Target, a DUF4258 domain-containing protein from Sporolactobacillus: MCNFNKDDFVEFMQQGFGIIIDRSLVGEESIILYKDELDDKLISKQQKSKLPDRIIVHIFSYNEKSEWLAGILCDENTNVPLVLICIKDGNQIVEKPISP

Starting nanobody, numbered sequentially along the chain: QVQLVESGGGLVQAGGSLRLSCAASGSIFDKYSMGWYRQAPGKQRELVAAISLGGLTYYADSVKGRFTISRDNAKNTVYLQMNSLKPGDTAVYYCNLAEFNGVKFESYWGQGTQVTVSS

Modelled complex:
């Protein structure tokens, strides 16, 4: 599916926010979409223009003290992670490319 | 709130076919994906097939060429045609409807339908 697994999410949360994750409480799901089906508020036009047409959105959820969502936009054909989006309590606080 | 109703599961001999249906009702999102997951006892739930509102399809490698997902957008219903069934396809199959936007993730699951493939 997407080459960004639960261990990568745990590391992102610890290094980015100092949060220790209980792995048993992490929700994990995937959505398959054309890039033009992405919500307009989810991703900037600049980043969207660089995406391939076929996208996997790999989603991690962690609801302890705060509502955390991480969406990893991956190339559906290669499974390469391309953009990381993080939402805290309904507010998008991170949108960054993922370097190879 | 969204409700999902699966049907079409059952017992079938290896090499046989089944067609699963999932009808969605309630407050349906504008941009969503629907799919089928399966879970065998003692195993993690796995994505089997998915289809976007625009018709983009995905298949797990283990089912490619045997399973076909389709949808009727007027009825908010997805179908999974399962051909050439193998005992390894035995699982509870769950319908899923989901959307991720810039604010929240919305995900809904059916109660599941059992598929049993006898050798």
């Amino acid at each position: 599916m997407c080459n960004f697994n639960k261990d990568d999410f745990v590391e992102f949360m610890q290094q980015g926010f100092g949060i220790i994750i209980d792995r048993s409480l992490v929700g994990e799901e995937s959505i398959i979409l054309y890039k033009d089906e992405l919500d307009d508020k989810l991703i900037s036009k600049q980043q969207k223009s660089k995406l391939p047409d076929r996208i996997i959105v790999h989603i991690f959820s962690y609801n302890e003290k705060s509502e955390w969502l991480a969406g990893i936009l991956c190339d559906e054909n290669t499974n390469v992670p391309l953009v990381l989006i993080c939402i805290k309590d309904g507010n998008q606080i991170v949108e960054k490319p993922i370097s190879p | 709130q969204v409700q999902l109703v699966e049907s079409g599961g059952g017992l079938v001999q290896a090499g046989g076919s089944l067609r699963l249906s999932c009808a969605a009702s309630g407050s349906i999102f504008d941009k969503y994906s629907m799919g089928w997951y399966r879970q065998a006892p003692g195993k993690q739930r796995e994505l089997v097939a998915a289809i976007s509102l625009g018709g983009l399809t995905y298949y797990a490698d283990s089912v490619k060429g045997r399973f076909t997902i389709s949808r009727d957008n007027a009825k908010n219903t997805v179908y999974l045609q399962m051909n050439s069934l193998k005992p390894g396809d035995t699982a509870v199959y769950y319908c899923n409807l989901a959307e991720f936007n810039g604010v929240k993730f919305e995900s809904y699951w059916g109660q599941g339908t059992q598929v049993t493939v006898s050798s």

All structures and binding effects described here are computed predictions, and none has been measured.

## Round 1: F105L

Swap: F105L | predicted binding: improved relative to the starting design.

In CDR3, the binder's F105 lies against target E29, I31, I59 and L69. Leucine keeps the hydrophobic contacts with I59 and L69 and gives up the others. A smaller aliphatic side chain may fit better beside the acidic E29, though the contacts alone do not explain the gain. This variant becomes the working design.

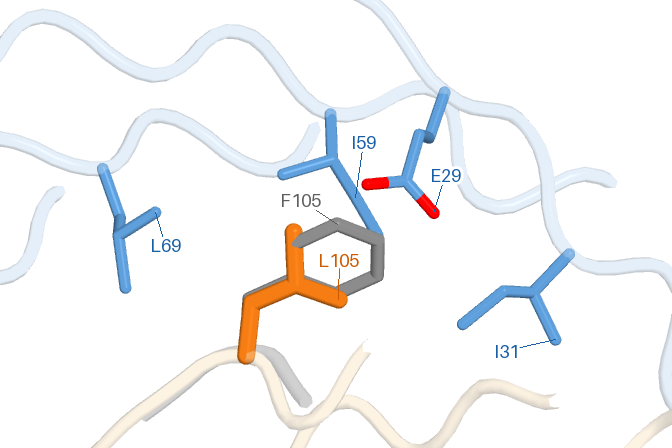
F105L beside target E29, I31, I59 and L69, with the old side chain in gray, the new one in orange and target residues in blue. These views use one predicted model apiece and draw its polar contacts as dashes; the text goes by what most predictions agree on, which may be fewer bonds.

## Round 2: F100I

For F100I, the predicted result is a loss of binding relative to the working design.

The CDR3 ring at F100 reaches a hydrophobic patch formed by target L42, V57, I59, L69, G71 and I87. Isoleucine retains only L42 and I59. Binder G102 gains a backbone hydrogen bond to target D39, but in this background the lost packing probably outweighs it. F100 stays.

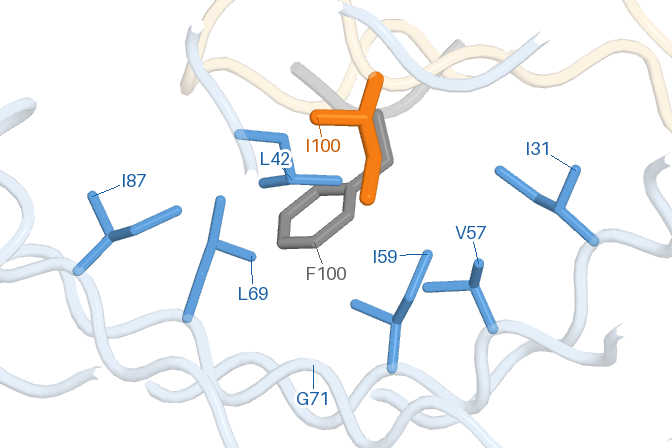
F100I among target residues including L42, V57, I59, L69 and I87.

## Round 3: S52Q and F100Y

According to the structural model, S52Q with F100Y sharply decreases binding.

In the working design, S52 in CDR2 touches target L33 and hydrogen-bonds to target E37, while F100 occupies the hydrophobic patch. The variant cannot be placed reliably, so its contacts are unknown. Crowding by glutamine and burial of the tyrosine hydroxyl are both possible causes. Neither swap is kept.

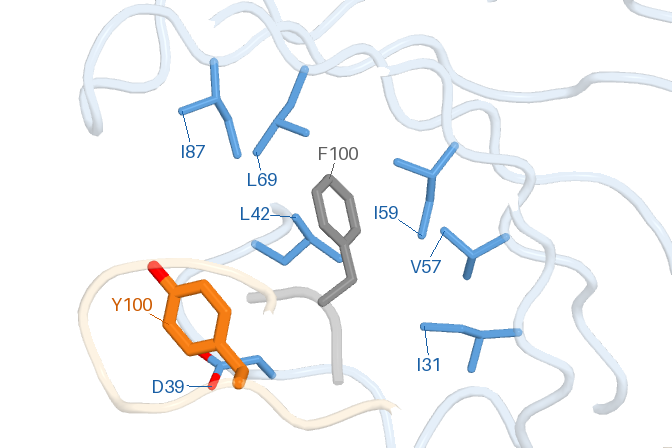
F100Y, with the variant laid onto the earlier design's pose, near target L42, V57, I59 and L69.

## Round 4: S33D

Swap: S33D | predicted binding: greatly weakened relative to the working design.

The binder's S33, in CDR1, only grazes target I31, I32 and L33. Aspartate presses against I31, and binder S52 and G54 lose their hydrogen bonds to target E37. A carboxylate is probably costly to desolvate against this nonpolar strand. The swap is dropped.

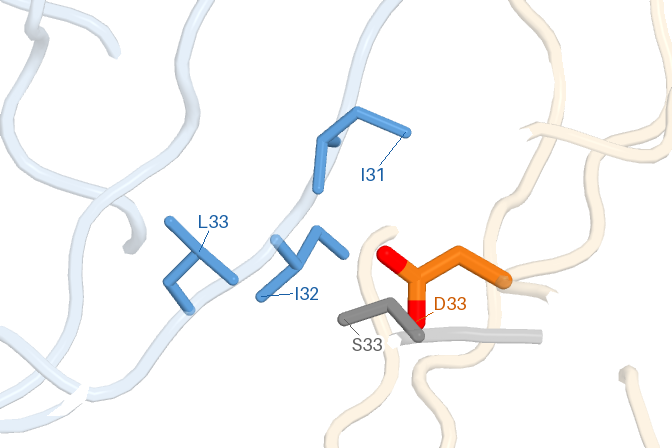
S33D next to target I31, I32 and L33.

## Round 5: F100H and S107R

With F100H and S107R together, computed binding shows a large loss against the working design.

In CDR3, arginine turns the S107 hydrogen bond to target E29 into a salt bridge and also bonds to the target's S30 backbone. Histidine leaves the hydrophobic patch for target I31 and L33. The pose shifts, and binder framework residue Y37 loses its own bond to S30. Lost packing may outweigh the new charge pair, but the effects cannot be separated. Both swaps are discarded.

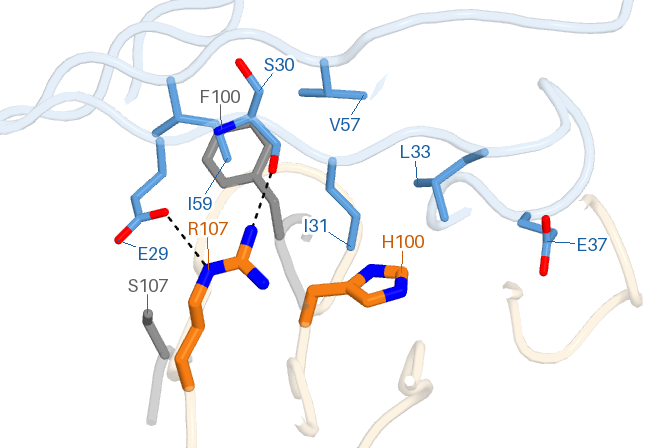
F100H and S107R with target residues including E29, S30, I31 and L33.

## Round 6: G54R

The structural model indicates that G54R increases binding.

The binder's G54, in CDR2, offers only a backbone hydrogen bond to target E37. Arginine preserves it and lays its side chain against target Y34 and E37, while binder L53 gains a backbone bond to E37. Added packing and a positive charge beside an acidic helix plausibly account for the gain. G54R joins F105L in the working design.

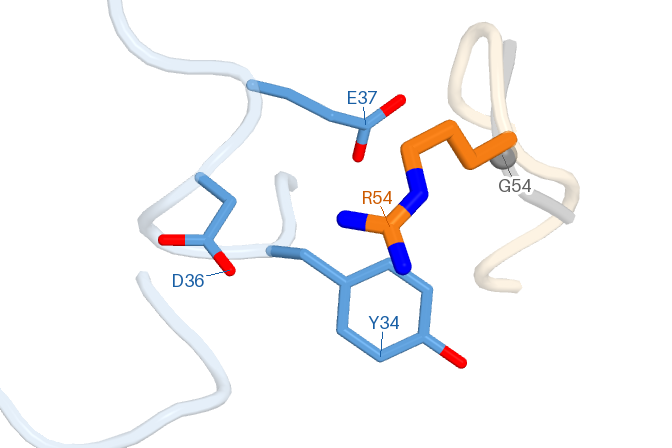
G54R beside target Y34, D36 and E37.

## Round 7: L56S and N101L

Swaps: L56S and N101L | predicted binding: about unchanged relative to the working design.

L56 in CDR2 rests on target I32, L33, Y34 and R54, a surface that serine hardly reaches. In CDR3, N101 touches target D39, whereas leucine finds no stable partner. The pose shifts, bringing binder S52, Y58 and F100 against target I32, I56 and I31, respectively, which may offset the losses. Neither swap is carried forward.

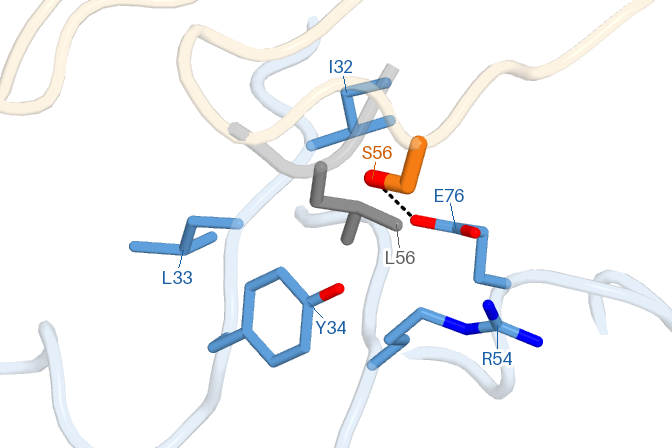
L56S near target I32, L33, Y34, R54 and E76.

## Round 8: L56N

For L56N, predicted binding comes out roughly level with the working design.

Asparagine keeps leucine's packing partners and adds hydrogen bonds to target R54, E76 and the L33 backbone. These bonds may only repay the cost of taking an amide out of water. L56 stays.

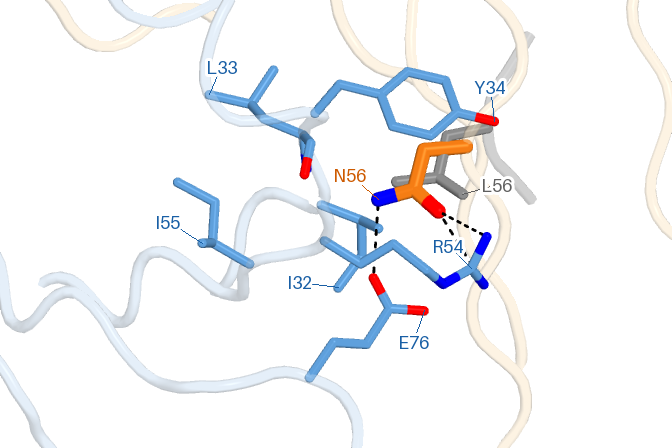
L56N with target residues including L33, Y34, R54 and E76.

## Round 9: L56I and L105H

According to the model, L56I with L105H greatly decreases binding.

Isoleucine at 56 meets the same target residues as leucine. Histidine at 105 still touches target I59 and L69 and adds a hydrogen bond to target E29, but binder S52 and L53 lose their bonds to target E37. A polar ring on a hydrophobic surface could be responsible, as could a branched residue disturbing CDR2. The pair is dropped.

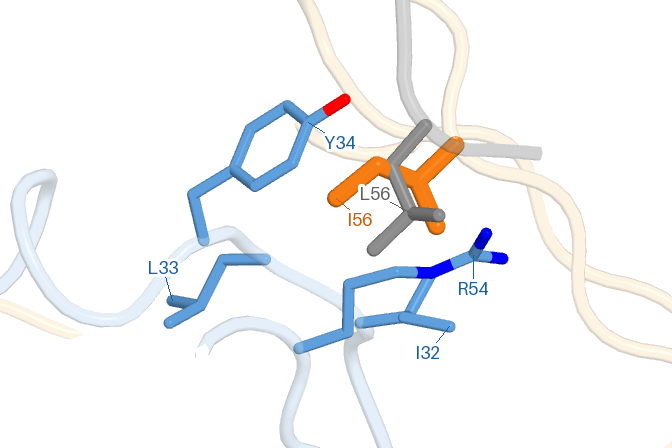
L56I against target I32, L33, Y34 and R54.

## Round 10: L56F

Swap: L56F | predicted binding: weakened relative to the working design.

Phenylalanine keeps leucine's contacts and extends to target E76. Binder R54 gains a salt bridge to target E37, while binder S52 comes off target L33. These changes do not clearly explain the loss, though the ring may be too bulky here. Leucine is retained.

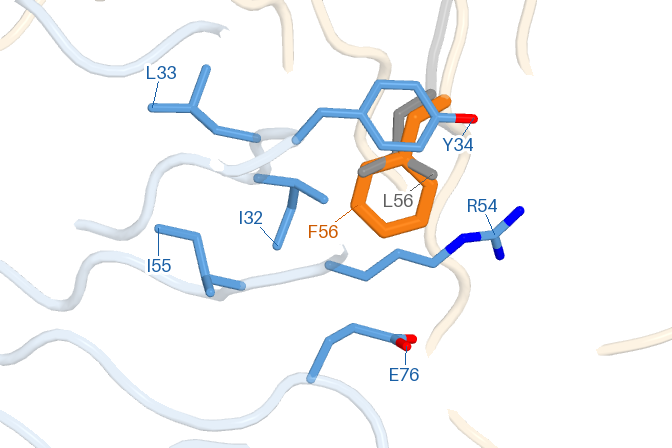
L56F with target residues including I32, Y34, R54 and E76.

## Round 11: E99R and F100I

For E99R combined with F100I, the computed result is a gain in binding over the working design.

The binder's E99, in CDR3, sits near the like-charged target D39. Arginine removes that repulsion and only brushes target I31. I100 contacts target I31 and I59 in place of the broad patch under phenylalanine. In CDR2, binder R54 gains a salt bridge to target E37 as S52 and L53 lose their bonds to it, and S52 and Y58 settle on target I32 and I56.

F100I alone is unfavorable in round 2, which suggests that the charge reversal helps. However, that round lacks G54R, and E99R is not isolated here. Both swaps enter the working design.

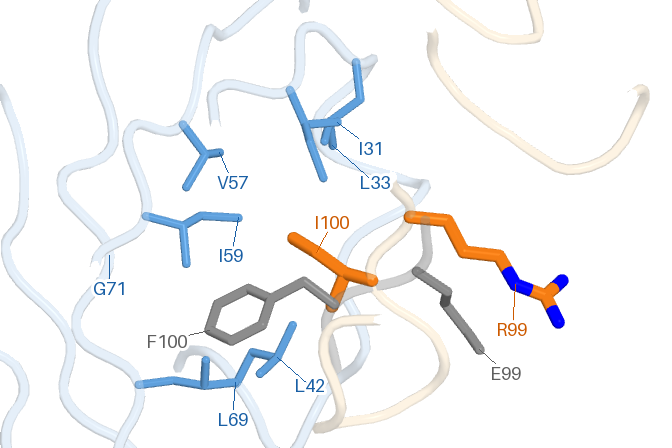
F100I and E99R with target residues including I31, L42, I59 and L69.

## Round 12: Y58R

In the structural model, Y58R leaves binding essentially unaffected.

Y58 in CDR2 leans on target I56. Arginine keeps that contact, reaches target I32, forms a salt bridge with target E76 and hydrogen-bonds to the E76 backbone and target N79. Desolvating and ordering a flexible side chain may cancel the benefit. Y58 stays.

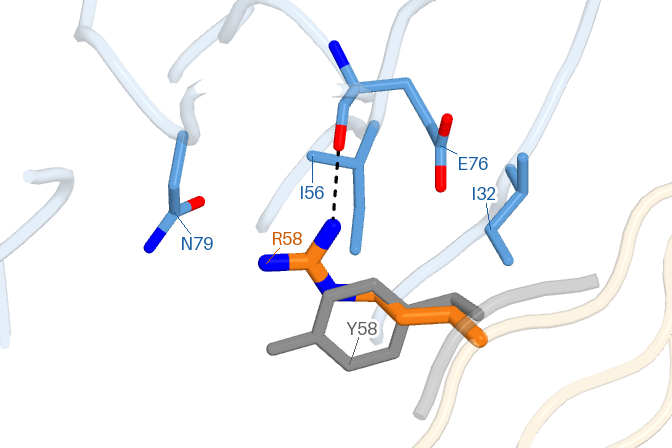
Y58R beside target I32, I56, E76 and N79.

## Round 13: G102P and S107F

Swaps: G102P and S107F | predicted binding: much weaker than the working design.

G102 in CDR3 skims target D39 and L42. Proline sits against target D39 and K41, while neighboring binder V103 loses its hold on K41 and L42. Phenylalanine at 107 still touches target E29 but cannot make serine's hydrogen bond. Either a constrained loop or the missing bond could explain the loss. Neither swap is kept.

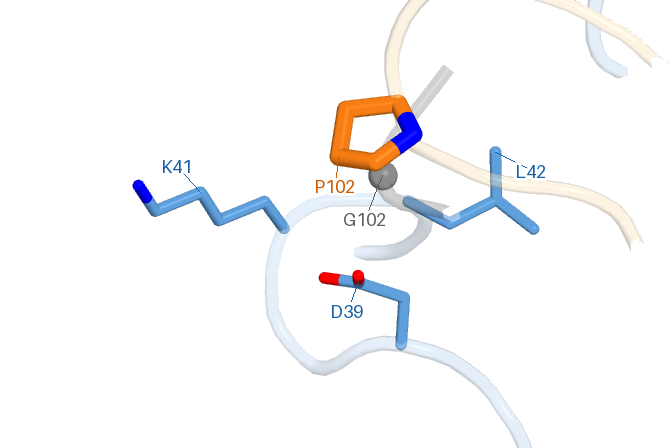
G102P, with the old binder laid onto the new pose, near target D39, K41 and L42.

## Round 14: R54G and S107R

For R54G with S107R, the prediction is a large loss of binding relative to the working design.

Glycine gives up binder R54's packing against target Y34 and its salt bridges to target D36 and E37, leaving a backbone bond to E37. R107 trades serine's hydrogen bond to target E29 for a salt bridge and also bonds to target S61. Round 6 suggests that removing the arginine at 54 is costly, although S107R may contribute. Both swaps are discarded.

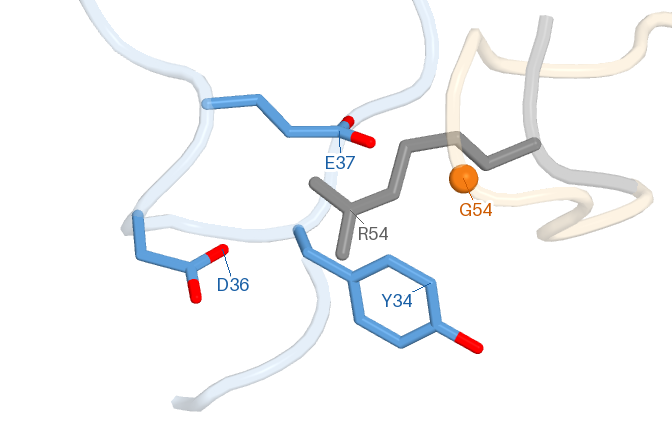
R54G beside target Y34, D36 and E37.

## Round 15: A50H and G102N

According to the model, A50H with G102N strongly decreases binding.

Both original residues are small and make only glancing contact, A50 in CDR2 with target I32 and G102 with target D39 and L42. No dependable pose emerges for the variant. Histidine may lack room, or CDR3 may need glycine's flexibility, but there are no contacts to decide between these ideas. The working design stands.

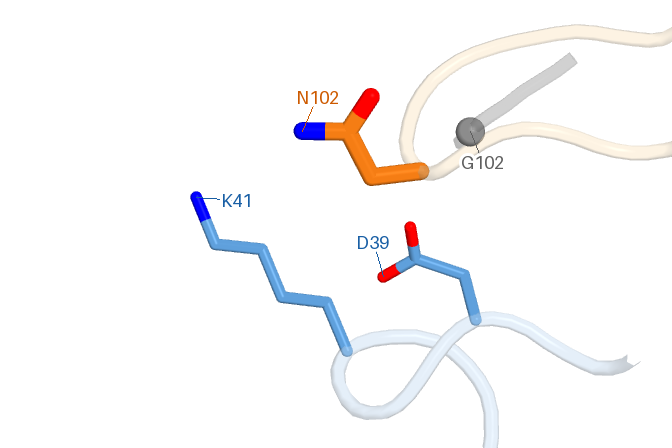
G102N near target D39 and K41.

## Round 16: L56A and K104R

Swaps: L56A and K104R | predicted binding: about the same as the working design.

Alanine at 56 loses target I32, L33 and Y34 and keeps only target R54. In CDR3, arginine preserves the salt bridge from binder K104 to target E67. Together with round 7, this suggests that leucine's packing at 56 is dispensable, though the partner swaps could mask a cost. Neither is adopted.

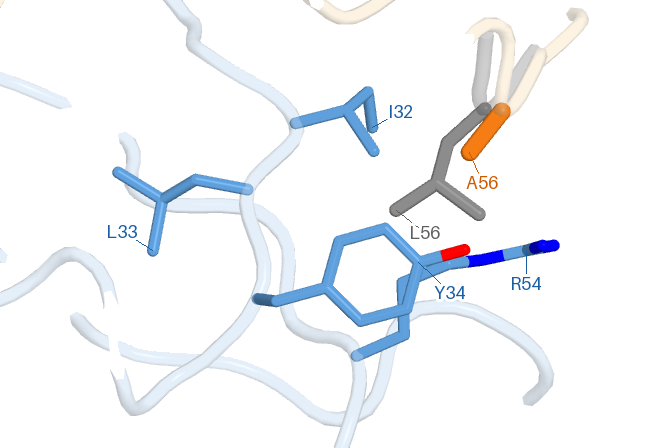
L56A with target I32, L33, Y34 and R54.

## Round 17: S33G and T57N

With S33G and T57N, computed binding is near parity with the working design.

Glycine loses serine's faint contact with target I31 and I32. At CDR2 position 57, asparagine grazes target I32 and E76 just as threonine does. Both side chains appear peripheral, and the swaps are set aside.

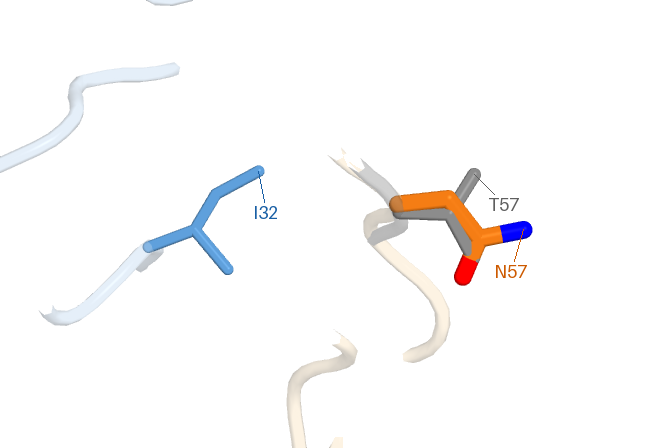
T57N next to target I32.

## Round 18: L53R

The model indicates that L53R leaves binding about where it is.

L53 in CDR2 has no consistent target partner, while arginine forms a salt bridge with target E37. Binder R54 already pairs with that carboxylate, so another positive charge may have little to add. L53 stays.

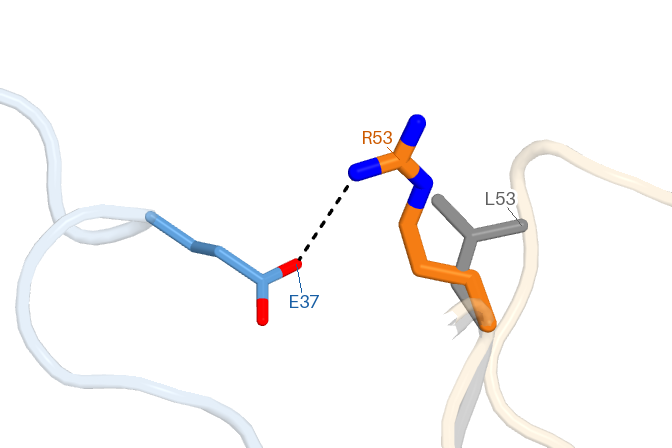
L53R beside target E37.

## Round 19: R54L and R99G

Swaps: R54L and R99G | predicted binding: greatly weakened relative to the working design.

Leucine at 54 lies against target Y34 and E37 and bonds to E37 through its backbone, but the salt bridges to target D36 and E37 are gone. Glycine at 99, like arginine, scarcely meets target I31. Losing positive charge against an acidic surface is a likely cause, and a looser CDR3 may add to it. Neither swap is kept.

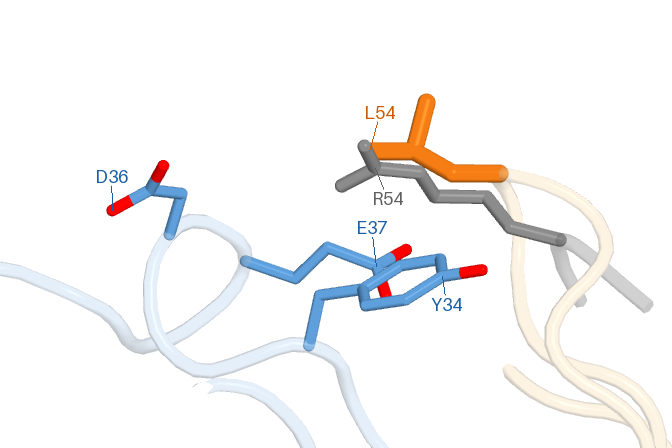
R54L beside target Y34, D36 and E37.

## Final design

The best design overall is the one from round 11. It carries G54R, E99R, F100I and F105L, has a confidently modelled interface, and is predicted to bind far better than the start.

Final sequence: QVQLVESGGGLVQAGGSLRLSCAASGSIFDKYSMGWYRQAPGKQRELVAAISLRGLTYYADSVKGRFTISRDNAKNTVYLQMNSLKPGDTAVYYCNLARINGVKLESYWGQGTQVTVSS

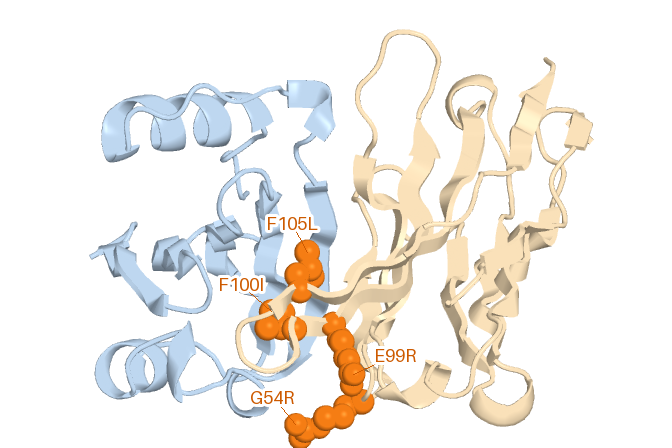
The whole final complex, with the target in pale blue, the binder in pale orange and the side chains changed by G54R, E99R, F100I and F105L as orange spheres.

## What the target wants from a binder

The predictions favor a hydrophobic CDR3 center over the target's strands. Binder A98, I100 and L105 cover target I31, I59 and L69, and binder V103 reaches target K41, L42 and G90. Leucine is preferred to phenylalanine at 105. Position 100 depends on context, since isoleucine is part of a gain only alongside binder R54 and R99.

Around that center, they favor positive or hydrogen-bonding side chains facing the target's acids. The clearest case is binder R54, which combines packing on target Y34 with salt bridges to D36 and E37. Replacing the acid at binder 99 probably helps too. Binder K104 pairs with target E67, binder S107 and W109 hydrogen-bond to target E29, and binder Y37 bonds to the target's S30 backbone.

The models disfavor aspartate at binder 33 and phenylalanine at 56, where smaller residues are tolerated. Large predicted losses also accompany bigger residues at 50, 52, 102 and 107 and polar rings at 100 and 105, though all of these come from paired swaps. Extra polar contacts from binder 53, 56 or 58 leave predicted binding about level, so a new hydrogen bond or salt bridge is not enough reason to keep a swap.